Side-chain changes in an antibody Fv against a DNA alkylation repair protein

A tryptophan next to the C-terminus marks one end of a largely helical site on the target, a DNA alkylation repair protein from Bacteroidota, or possibly one domain of it. All structures and binding effects reported here were predicted by computation, and none was measured.

Target sequence: MILPLCFERIQFIPYLDLIEKYSFDSRNFVKKAVNWALRQIGKRNKELGILALHCSQRILLQQHKSAQWIAKDAIRELNDKWN

Starting Fv: VH: QVQLVQSGAEVKKPGSSVKVSCKASGGSISDYLISWVRQAPGQGLEWMGWILARYDLENYAQKFQGRVIITADESSNTAYMELNSLKSEDTAVYYCAKDLQSLRDRSGPILSRAFDIWGQGTMVTVSS VL: DIVLTQTPLSLPVSLGDQASISCRSSQSLLDEYLNTFLHWYLQKPGQSPKLLIYKLSNRFSGVPDRFSGSGSGTDFTLKISRVEAEDLGVYFCSQALVLLSTTFGAGTKLELK

The two are predicted to dock like this:
């Protein structure tokens, strides 16, 4: 039980790093894909939800409109799911 | 340096609504996460929700979802909490409070939600 | 839902005593960046709460060094090395895991014997 959860965290951390890296790409298709990936990771379980929310907060604070849109949308959905 | 001043006490009937204001001075409300917390007489603290006015983003405690609306008016530097369908159990002091950390601090901190500045509190009494 | 359980609910002391207040979380409060989102407040009668300790062990500005916070993952302690009269009141712990809800413990009343 514990081992599968640790394995999932390890698998998704690199994807969260990529999500943050591409969050300032303003191309509409990239923006939507990055947002979708962030939300899908964060909905997987509560531990990944917390990691995705940390990522979303860092993205929100980048002072970039595409990043803010990505993060705001993700935060709203993940708060609804894991509150 | 930042101060939060709340509107005055209110007496309400069951079924009505109340809207409490929280005016900031010495800083902009758009720079901080603002939370609302209530305390029934003789009881502990109960978090109701927060707002990030800069991003028009809010979150509510499940207990209050559907009854509470938290808003902000950046031009008046004022946050608001509206609680609808009041019951006698809603009799409490309502506080606004700000997060210790500023949204303008880009050194990368995660908002702590440690509340360093609190308003003076607004007593709302719900009685028939 | 993260539950914070404070013990004791009432702590009678004499001035000059050491005091120790416990807060236990139903879930770990440690994030992957080694931050612990556990805070302590003091509320004196008729006043708003005042921040004492944030993120486990950081004393807020102006808080005397007789206050200290410690703990791990789920078990947390606020210690007062030598209680003074101005320390009397109700102590609350609170938790805040990133952008989710915040909860408070029920409070511990520090009062004279």
């Amino acid at each position: 039980m514990i081992l599968p959860l640790c394995f999932e965290r390890i698998q998704f951390i690199p994807y969260l790093d990529l999500i943050e890296k591409y969050s300032f790409d303003s191309r509409n298709f990239v923006k939507k894909a990055v947002n979708w990936a962030l939300r899908q990771i964060g909905k997987r379980n509560k531990e990944l939800g917390i990691l995705a929310l940390h990522c979303s907060q860092r993205i929100l604070l980048q002072q970039h409109k595409s990043a803010q849109w990505i993060a705001k949308d993700a935060i709203r959905e993940l708060n609804d799911k894991w509150n | 340096q930042v101060q939060l001043v709340q509107s005055g006490a209110e007496v309400k009937k069951p079924g009505s609504s109340v809207k409490v204001s929280c005016k900031a001075s010495g800083g902009s409300i758009s720079d901080y996460l603002i939370s609302w917390v209530r305390q029934a007489p003789g009881q502990g603290l109960e978090w109701m929700g927060w707002i990030l006015a800069r991003y028009d983003l809010e979150n509510y405690a499940q207990k209050f979802q559907g009854r509470v609306i938290i808003t902000a008016d950046e031009s008046s530097n004022t946050a608001y909490m509206e609680l609808n369908s009041l019951k006698s159990e809603d009799t409490a002091v309502y506080y606004c409070a700000k997060d210790l950390q500023s949204l303008r601090d880009r050194s990368g901190p995660i908002l702590s939600r440690a509340f360093d500045i609190w308003g003076q509190g607004t007593m709302v009494t719900v009685s028939s | 839902d993260i539950v914070l359980t404070q013990t004791p609910l009432s702590l009678p002391v004499s001035l000059g005593d050491q005091a120790s207040i416990s807060c236990r979380s139903s879930q770990s409060l440690l994030d992957e960046y080694l931050n612990t989102f556990l805070h302590w407040y003091l509320q004196k009668p008729g006043q708003s709460p005042k921040l004492l300790i944030y993120k486990l062990s950081n004393r807020f500005s102006g808080v005397p060094d007789r206050f200290s916070g410690s703990g791990s993952g789920t078990d947390f302690t606020l210690k007062i090395s030598r209680v003074e009269a101005e320390d009397l009141g109700v102590y609350f712990c609170s938790q805040a895991l990133v952008l989710l809800s915040t909860t408070f413990g029920a409070g511990t009343k520090l009062e004279l014997k």

Residues are numbered sequentially along each chain, not by an antibody scheme. At the start, heavy-chain CDR-H2 lay against target L60, Q68, K72, I75 and R76, and CDR-H3 against target H54, Q57 and Q63. Light-chain CDR-L1 met target L51, H54 and R58, while CDR-L3 extended from target L53 to W82 and N83. Each design was made from the current lead and compared with it.

Design 1. Swapped into the starting Fv, heavy-chain L57→Q severely impaired predicted binding. This CDR-H2 leucine had packed against target I75 and R76. With glutamine, the complex could not be modelled reliably, so its new contacts were unknown. A polar amide probably made a poor substitute beside the nonpolar isoleucine. The change was discarded.

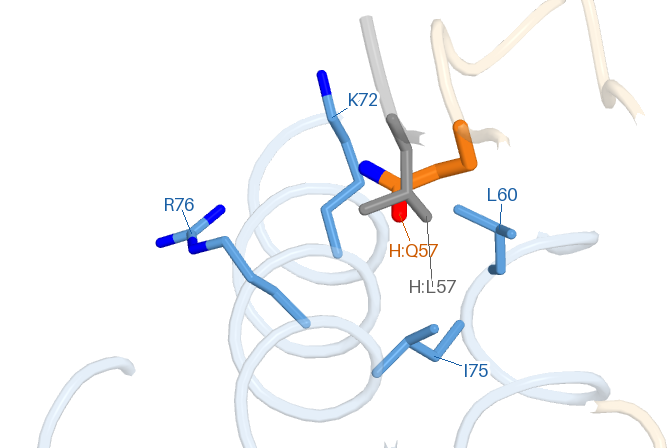
Heavy-chain L57→Q near target L60, K72, I75 and R76, with the old side chain gray, the new one orange and target residues blue. These views use one predicted model apiece and draw its polar contacts as dashes; some don't hold up in repeat predictions, and the text doesn't count them.

Design 2. In the light-chain L100→Y mutant, predicted binding was enhanced. The CDR-L3 leucine had rested on target L53 and W82; tyrosine kept both and also reached N79 and N83. The broad ring plausibly covered this mixed nonpolar and amide surface more fully. Nearby, heavy-chain N59 lost its hydrogen bond to target N83, while light-chain E32 gained one to target H54. This design became the current lead.

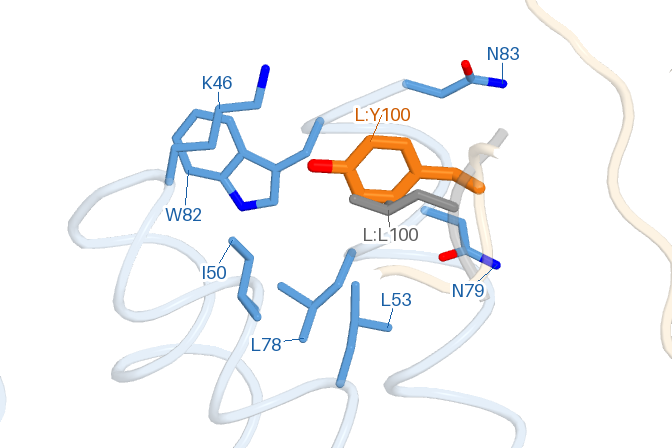
Light-chain L100→Y with target L53, N79, W82 and N83.

Design 3. For this binder, heavy-chain Y55→F was predicted to help binding. Phenylalanine retained the packing on target L60 and Q68 and the backbone hydrogen bond to K72, and now also packed against K72. The tyrosine hydroxyl had shown no hydrogen bond to the target, so removing it may have spared the cost of shielding a polar group from water. The change was carried forward.

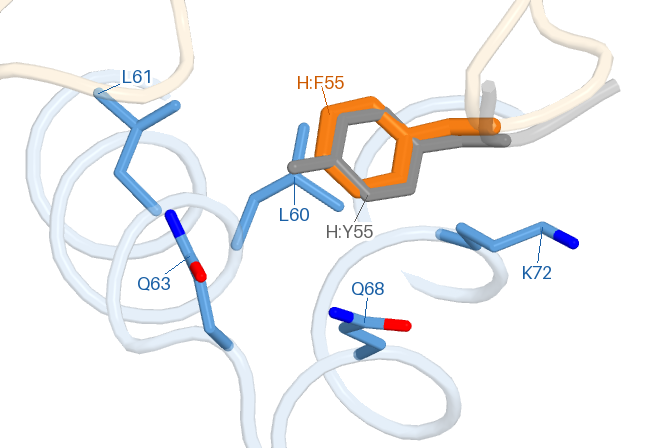
Heavy-chain Y55→F with target L60, Q68 and K72.

Design 4. Predicted binding after heavy-chain R104→P + light-chain Y33→L deteriorated sharply. Heavy-chain R104 had no persistent target contact, whereas light-chain Y33 had packed against and hydrogen-bonded to target R58. No dependable model of the new complex emerged. Leucine cannot form that side-chain bond, and proline may have distorted CDR-H3, but the effects could not be separated. Neither change was kept.

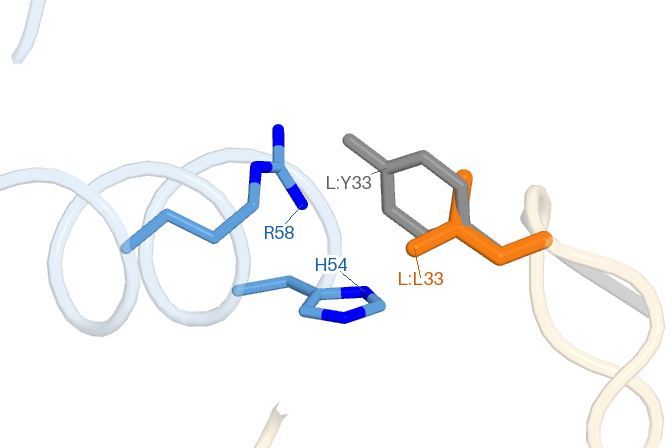
Light-chain Y33→L near target H54 and R58.

Design 5. The modelled interface after heavy-chain L111→I + light-chain Y33→R was plausibly more stable. Heavy-chain position 111 kept its backbone hydrogen bond to target Q57. Light-chain R33 gave up the tyrosine's hydrogen bond to target R58 but still packed against it, and formed salt bridges with target D17 and E20. This acidic pair may have outweighed repulsion from R58, although neither change was tested alone. Both entered the current lead.

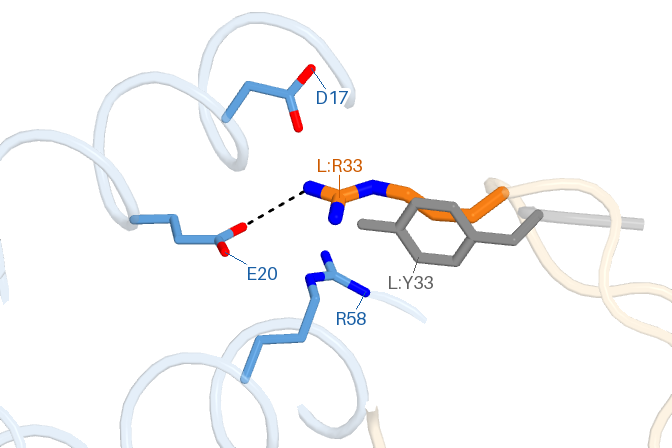
Light-chain Y33→R with target D17, E20 and R58.

Design 6. Introduced into the current lead, light-chain Y100→L greatly impaired predicted binding. The restored leucine touched the same target residues as tyrosine, namely L53, N79, W82 and N83, so those contacts did not explain the loss. Elsewhere, heavy-chain L57 lost packing on target K72 and heavy-chain I111 gained it on target Q57. As in design 2, the larger ring appeared to fit better, and tyrosine was retained.

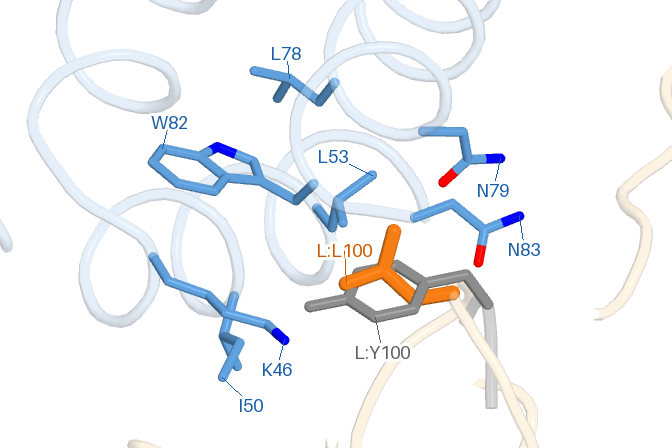
Light-chain Y100→L with target L53, N79, W82 and N83.

Design 7. The light-chain Y100→K mutant showed strongly diminished binding in the prediction. Lysine still packed on target N79 and N83 but no longer on L53 or W82, and heavy-chain Y60 lost its backbone hydrogen bond to target N83. A slender, charged side chain presumably could not replace a ring over the hydrophobic part of this patch. Tyrosine again stayed.

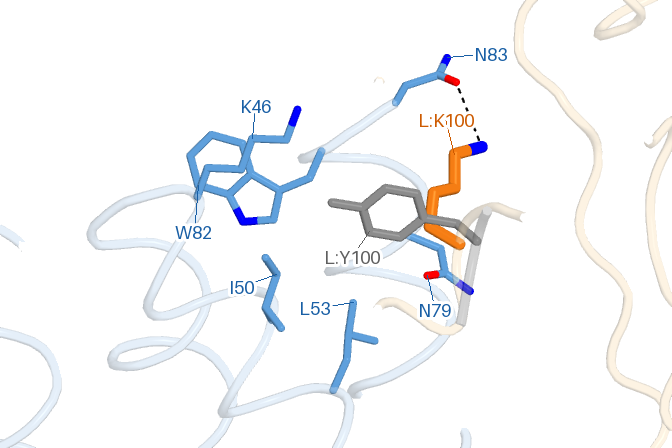
Light-chain Y100→K near target K46, L53, N79, W82 and N83.

Design 8. In this Fv, heavy-chain D105→W + P109→K + I111→L, together with light-chain L99→F, helped predicted binding. Heavy-chain positions 105 and 109 only grazed the target before and after. Heavy-chain L111 preserved the backbone bond to target Q57 and added packing on L61. Light-chain F99 added target L53 to the leucine's contacts with Q57 and I75, and heavy-chain R106 came to rest on target Q62. Extra nonpolar packing may have contributed, but no single change could be credited. All four were carried forward.

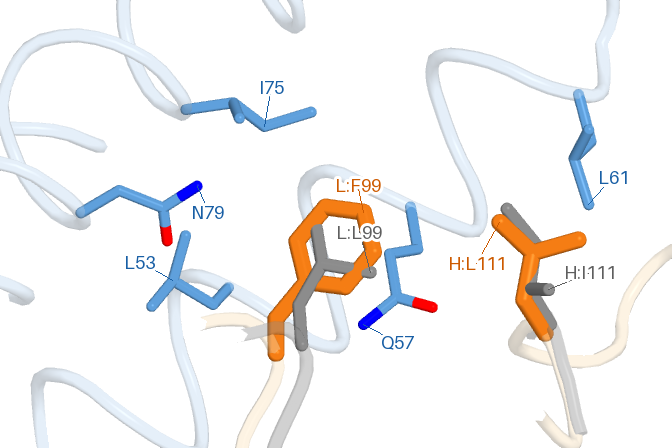
Light-chain L99→F and heavy-chain I111→L with target L53, Q57, L61 and I75.

Design 9. Computed binding after heavy-chain N59→D + R106→Y + I110→A, with light-chain Y100→S, deteriorated markedly. Heavy-chain D59 gained hydrogen bonds to target N79 and N83, and heavy-chain Y106 added packing on target L61. However, heavy-chain A110 lost target H54, and light-chain S100 kept only target N83. Shrinking these two side chains probably cost more than the new contacts returned. The set was dropped.

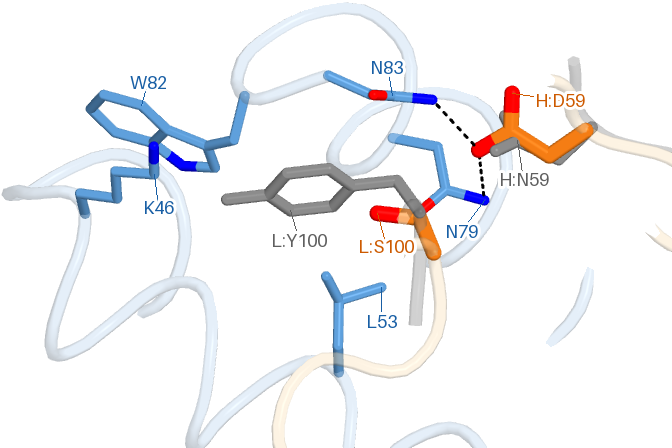
Light-chain Y100→S and heavy-chain N59→D near target L53, N79, W82 and N83.

Design 10. After light-chain L30→A, the predicted interface was plausibly about as stable as before. Both leucine and alanine merely brushed target R9, suggesting that this CDR-L1 side chain contributed little to the interface. The current lead was unchanged.

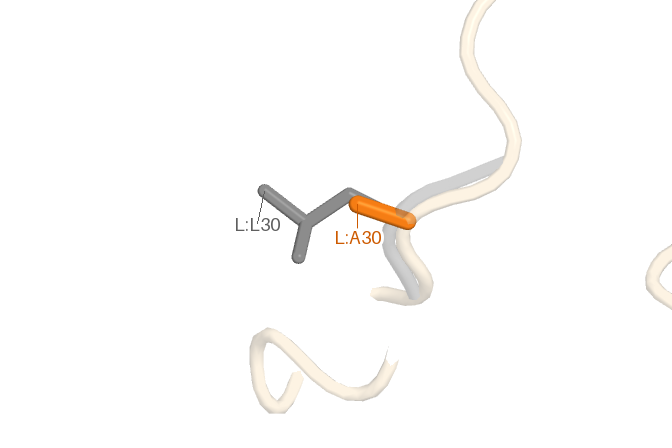
Light-chain L30→A, with no target residue close enough to be drawn.

Design 11. Placed in the current lead, heavy-chain L57→Y + S107→G + G108→I and light-chain L97→A severely impaired modelled binding. Heavy-chain Y57 kept target K72 and I75 but exchanged R76 for L60, and heavy-chain D56 and Y60 lost backbone bonds to the target. Light-chain A97 lost the packing and backbone bond to target H54. Heavy-chain positions 107 and 108 remained peripheral. Disruption along CDR-H2 or at target H54 could have been responsible, despite a new salt bridge from heavy-chain K109 to target E20. None of the changes was kept.

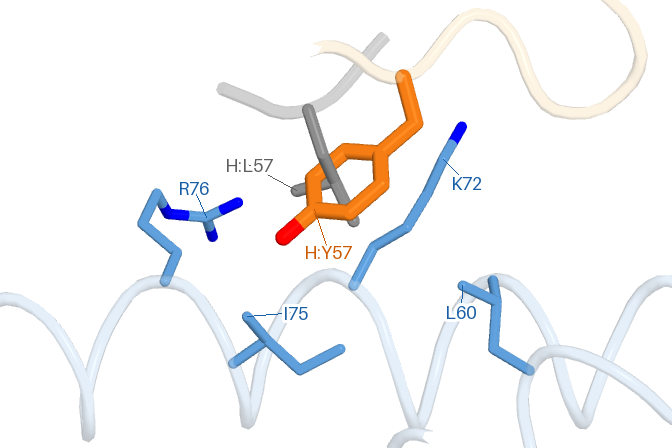
Heavy-chain L57→Y with target L60, K72, I75 and R76.

Design 12. In the mutant combining heavy-chain F55→I + K109→S + I110→Q with light-chain Y100→L, predicted binding was much diminished. Heavy-chain I55 lost target Q68, heavy-chain Q110 lost target H54, and heavy-chain position 109 stayed marginal. Light-chain L100 no longer reached target W82 or N83. That reversion had been costly alone in design 6 and might have sufficed here, leaving the other changes hard to judge. The current lead was retained.

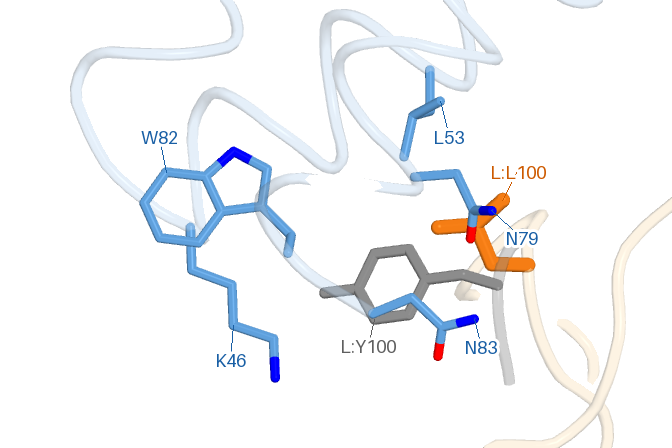
Light-chain Y100→L near target L53, N79, W82 and N83.

Design 13. For this binder, light-chain F99→L was essentially neutral for predicted binding. Leucine gave up target L53 but still packed on Q57 and I75. The extra contact therefore seemed dispensable, and phenylalanine alone was unlikely to explain the gain in design 8. With no advantage to reverting, it stayed.

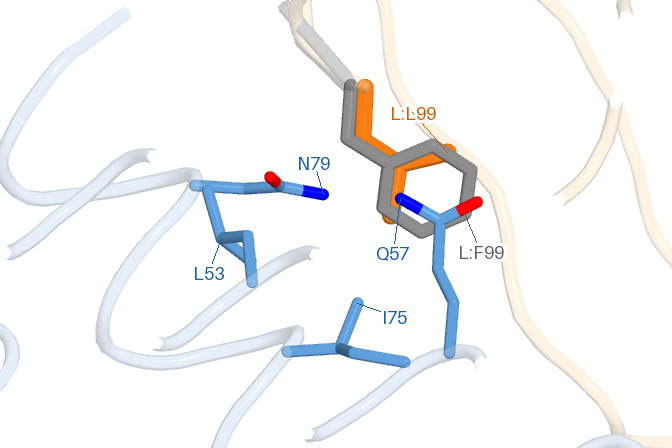
Light-chain F99→L with target L53, Q57 and I75.

Design 14. Predicted binding after light-chain F99→Y deteriorated steeply. Tyrosine kept target L53, Q57 and I75 and added N79, but heavy-chain N59 and light-chain Y100 both lost their packing on that asparagine. Since leucine and phenylalanine were comparable here, the added hydroxyl may have crowded its neighbours or been buried without a partner. The change was rejected.

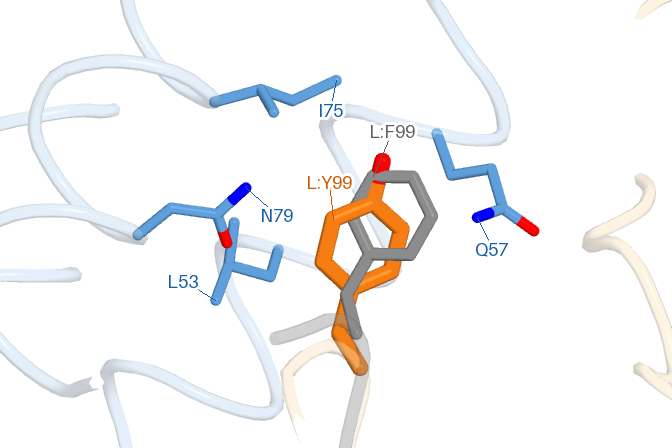
Light-chain F99→Y with target L53, Q57, I75 and N79.

Design 15. The modelled interface after heavy-chain Q101→M + S107→V + G108→Y and light-chain R33→Q was plausibly far less stable. The three heavy-chain positions went from faint contact to no steady contact. Light-chain Q33 lost both salt bridges, to target D17 and E20, and scarcely reached R58. Losing the charge was a likely contributor, but CDR-H3 may also have shifted, since heavy-chain L103 and R106 lost contacts with target Q63 and Q62. The set was discarded.

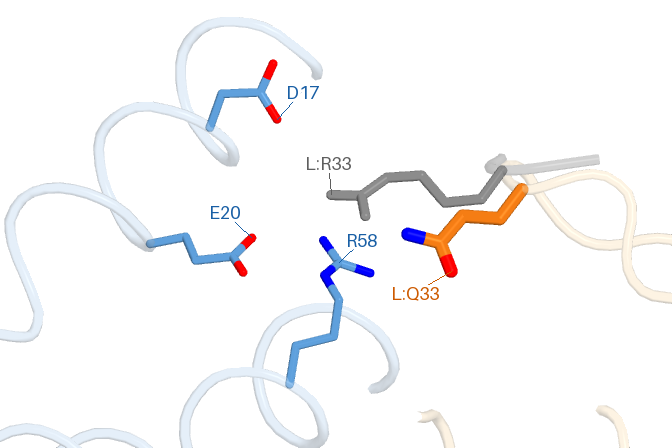
Light-chain R33→Q near target D17, E20 and R58.

Design 8 was the best overall, with a confidently modelled interface and far better predicted binding than the starting Fv. It differed from the start by heavy-chain Y55→F + D105→W + P109→K and light-chain Y33→R + L99→F + L100→Y.

Final Fv: VH: QVQLVQSGAEVKKPGSSVKVSCKASGGSISDYLISWVRQAPGQGLEWMGWILARFDLENYAQKFQGRVIITADESSNTAYMELNSLKSEDTAVYYCAKDLQSLRWRSGKILSRAFDIWGQGTMVTVSS VL: DIVLTQTPLSLPVSLGDQASISCRSSQSLLDERLNTFLHWYLQKPGQSPKLLIYKLSNRFSGVPDRFSGSGSGTDFTLKISRVEAEDLGVYFCSQALVFYSTTFGAGTKLELK

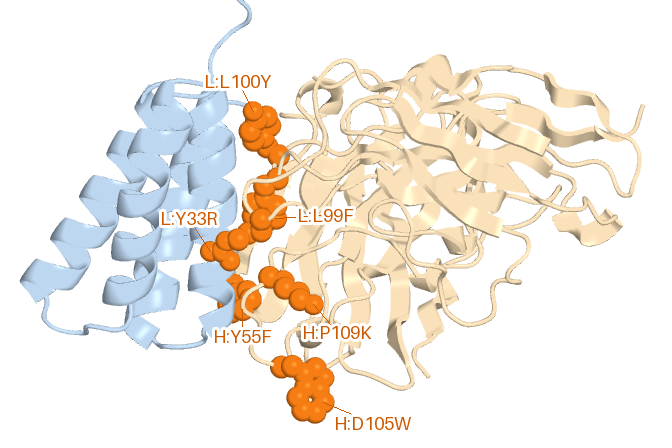
The final complex, with the target pale blue, the binder pale orange and side chains that differ from the start as orange spheres.

The predictions most clearly favored tyrosine at light-chain position 100, spanning target L53, N79, W82 and N83. They also favored phenylalanine over tyrosine at heavy-chain 55, against target L60 and Q68, and leucine at heavy-chain 57, against target K72, I75 and R76. Light-chain 99 accepted leucine or phenylalanine beside target Q57 and I75. Evidence from combined changes alone supported arginine at light-chain 33, facing target D17 and E20, and bulky aliphatic residues at heavy-chain 110 and light-chain 97, covering target H54. The predictions argued against smaller or charged replacements at light-chain 100, glutamine at heavy-chain 57 and an added hydroxyl at light-chain 99.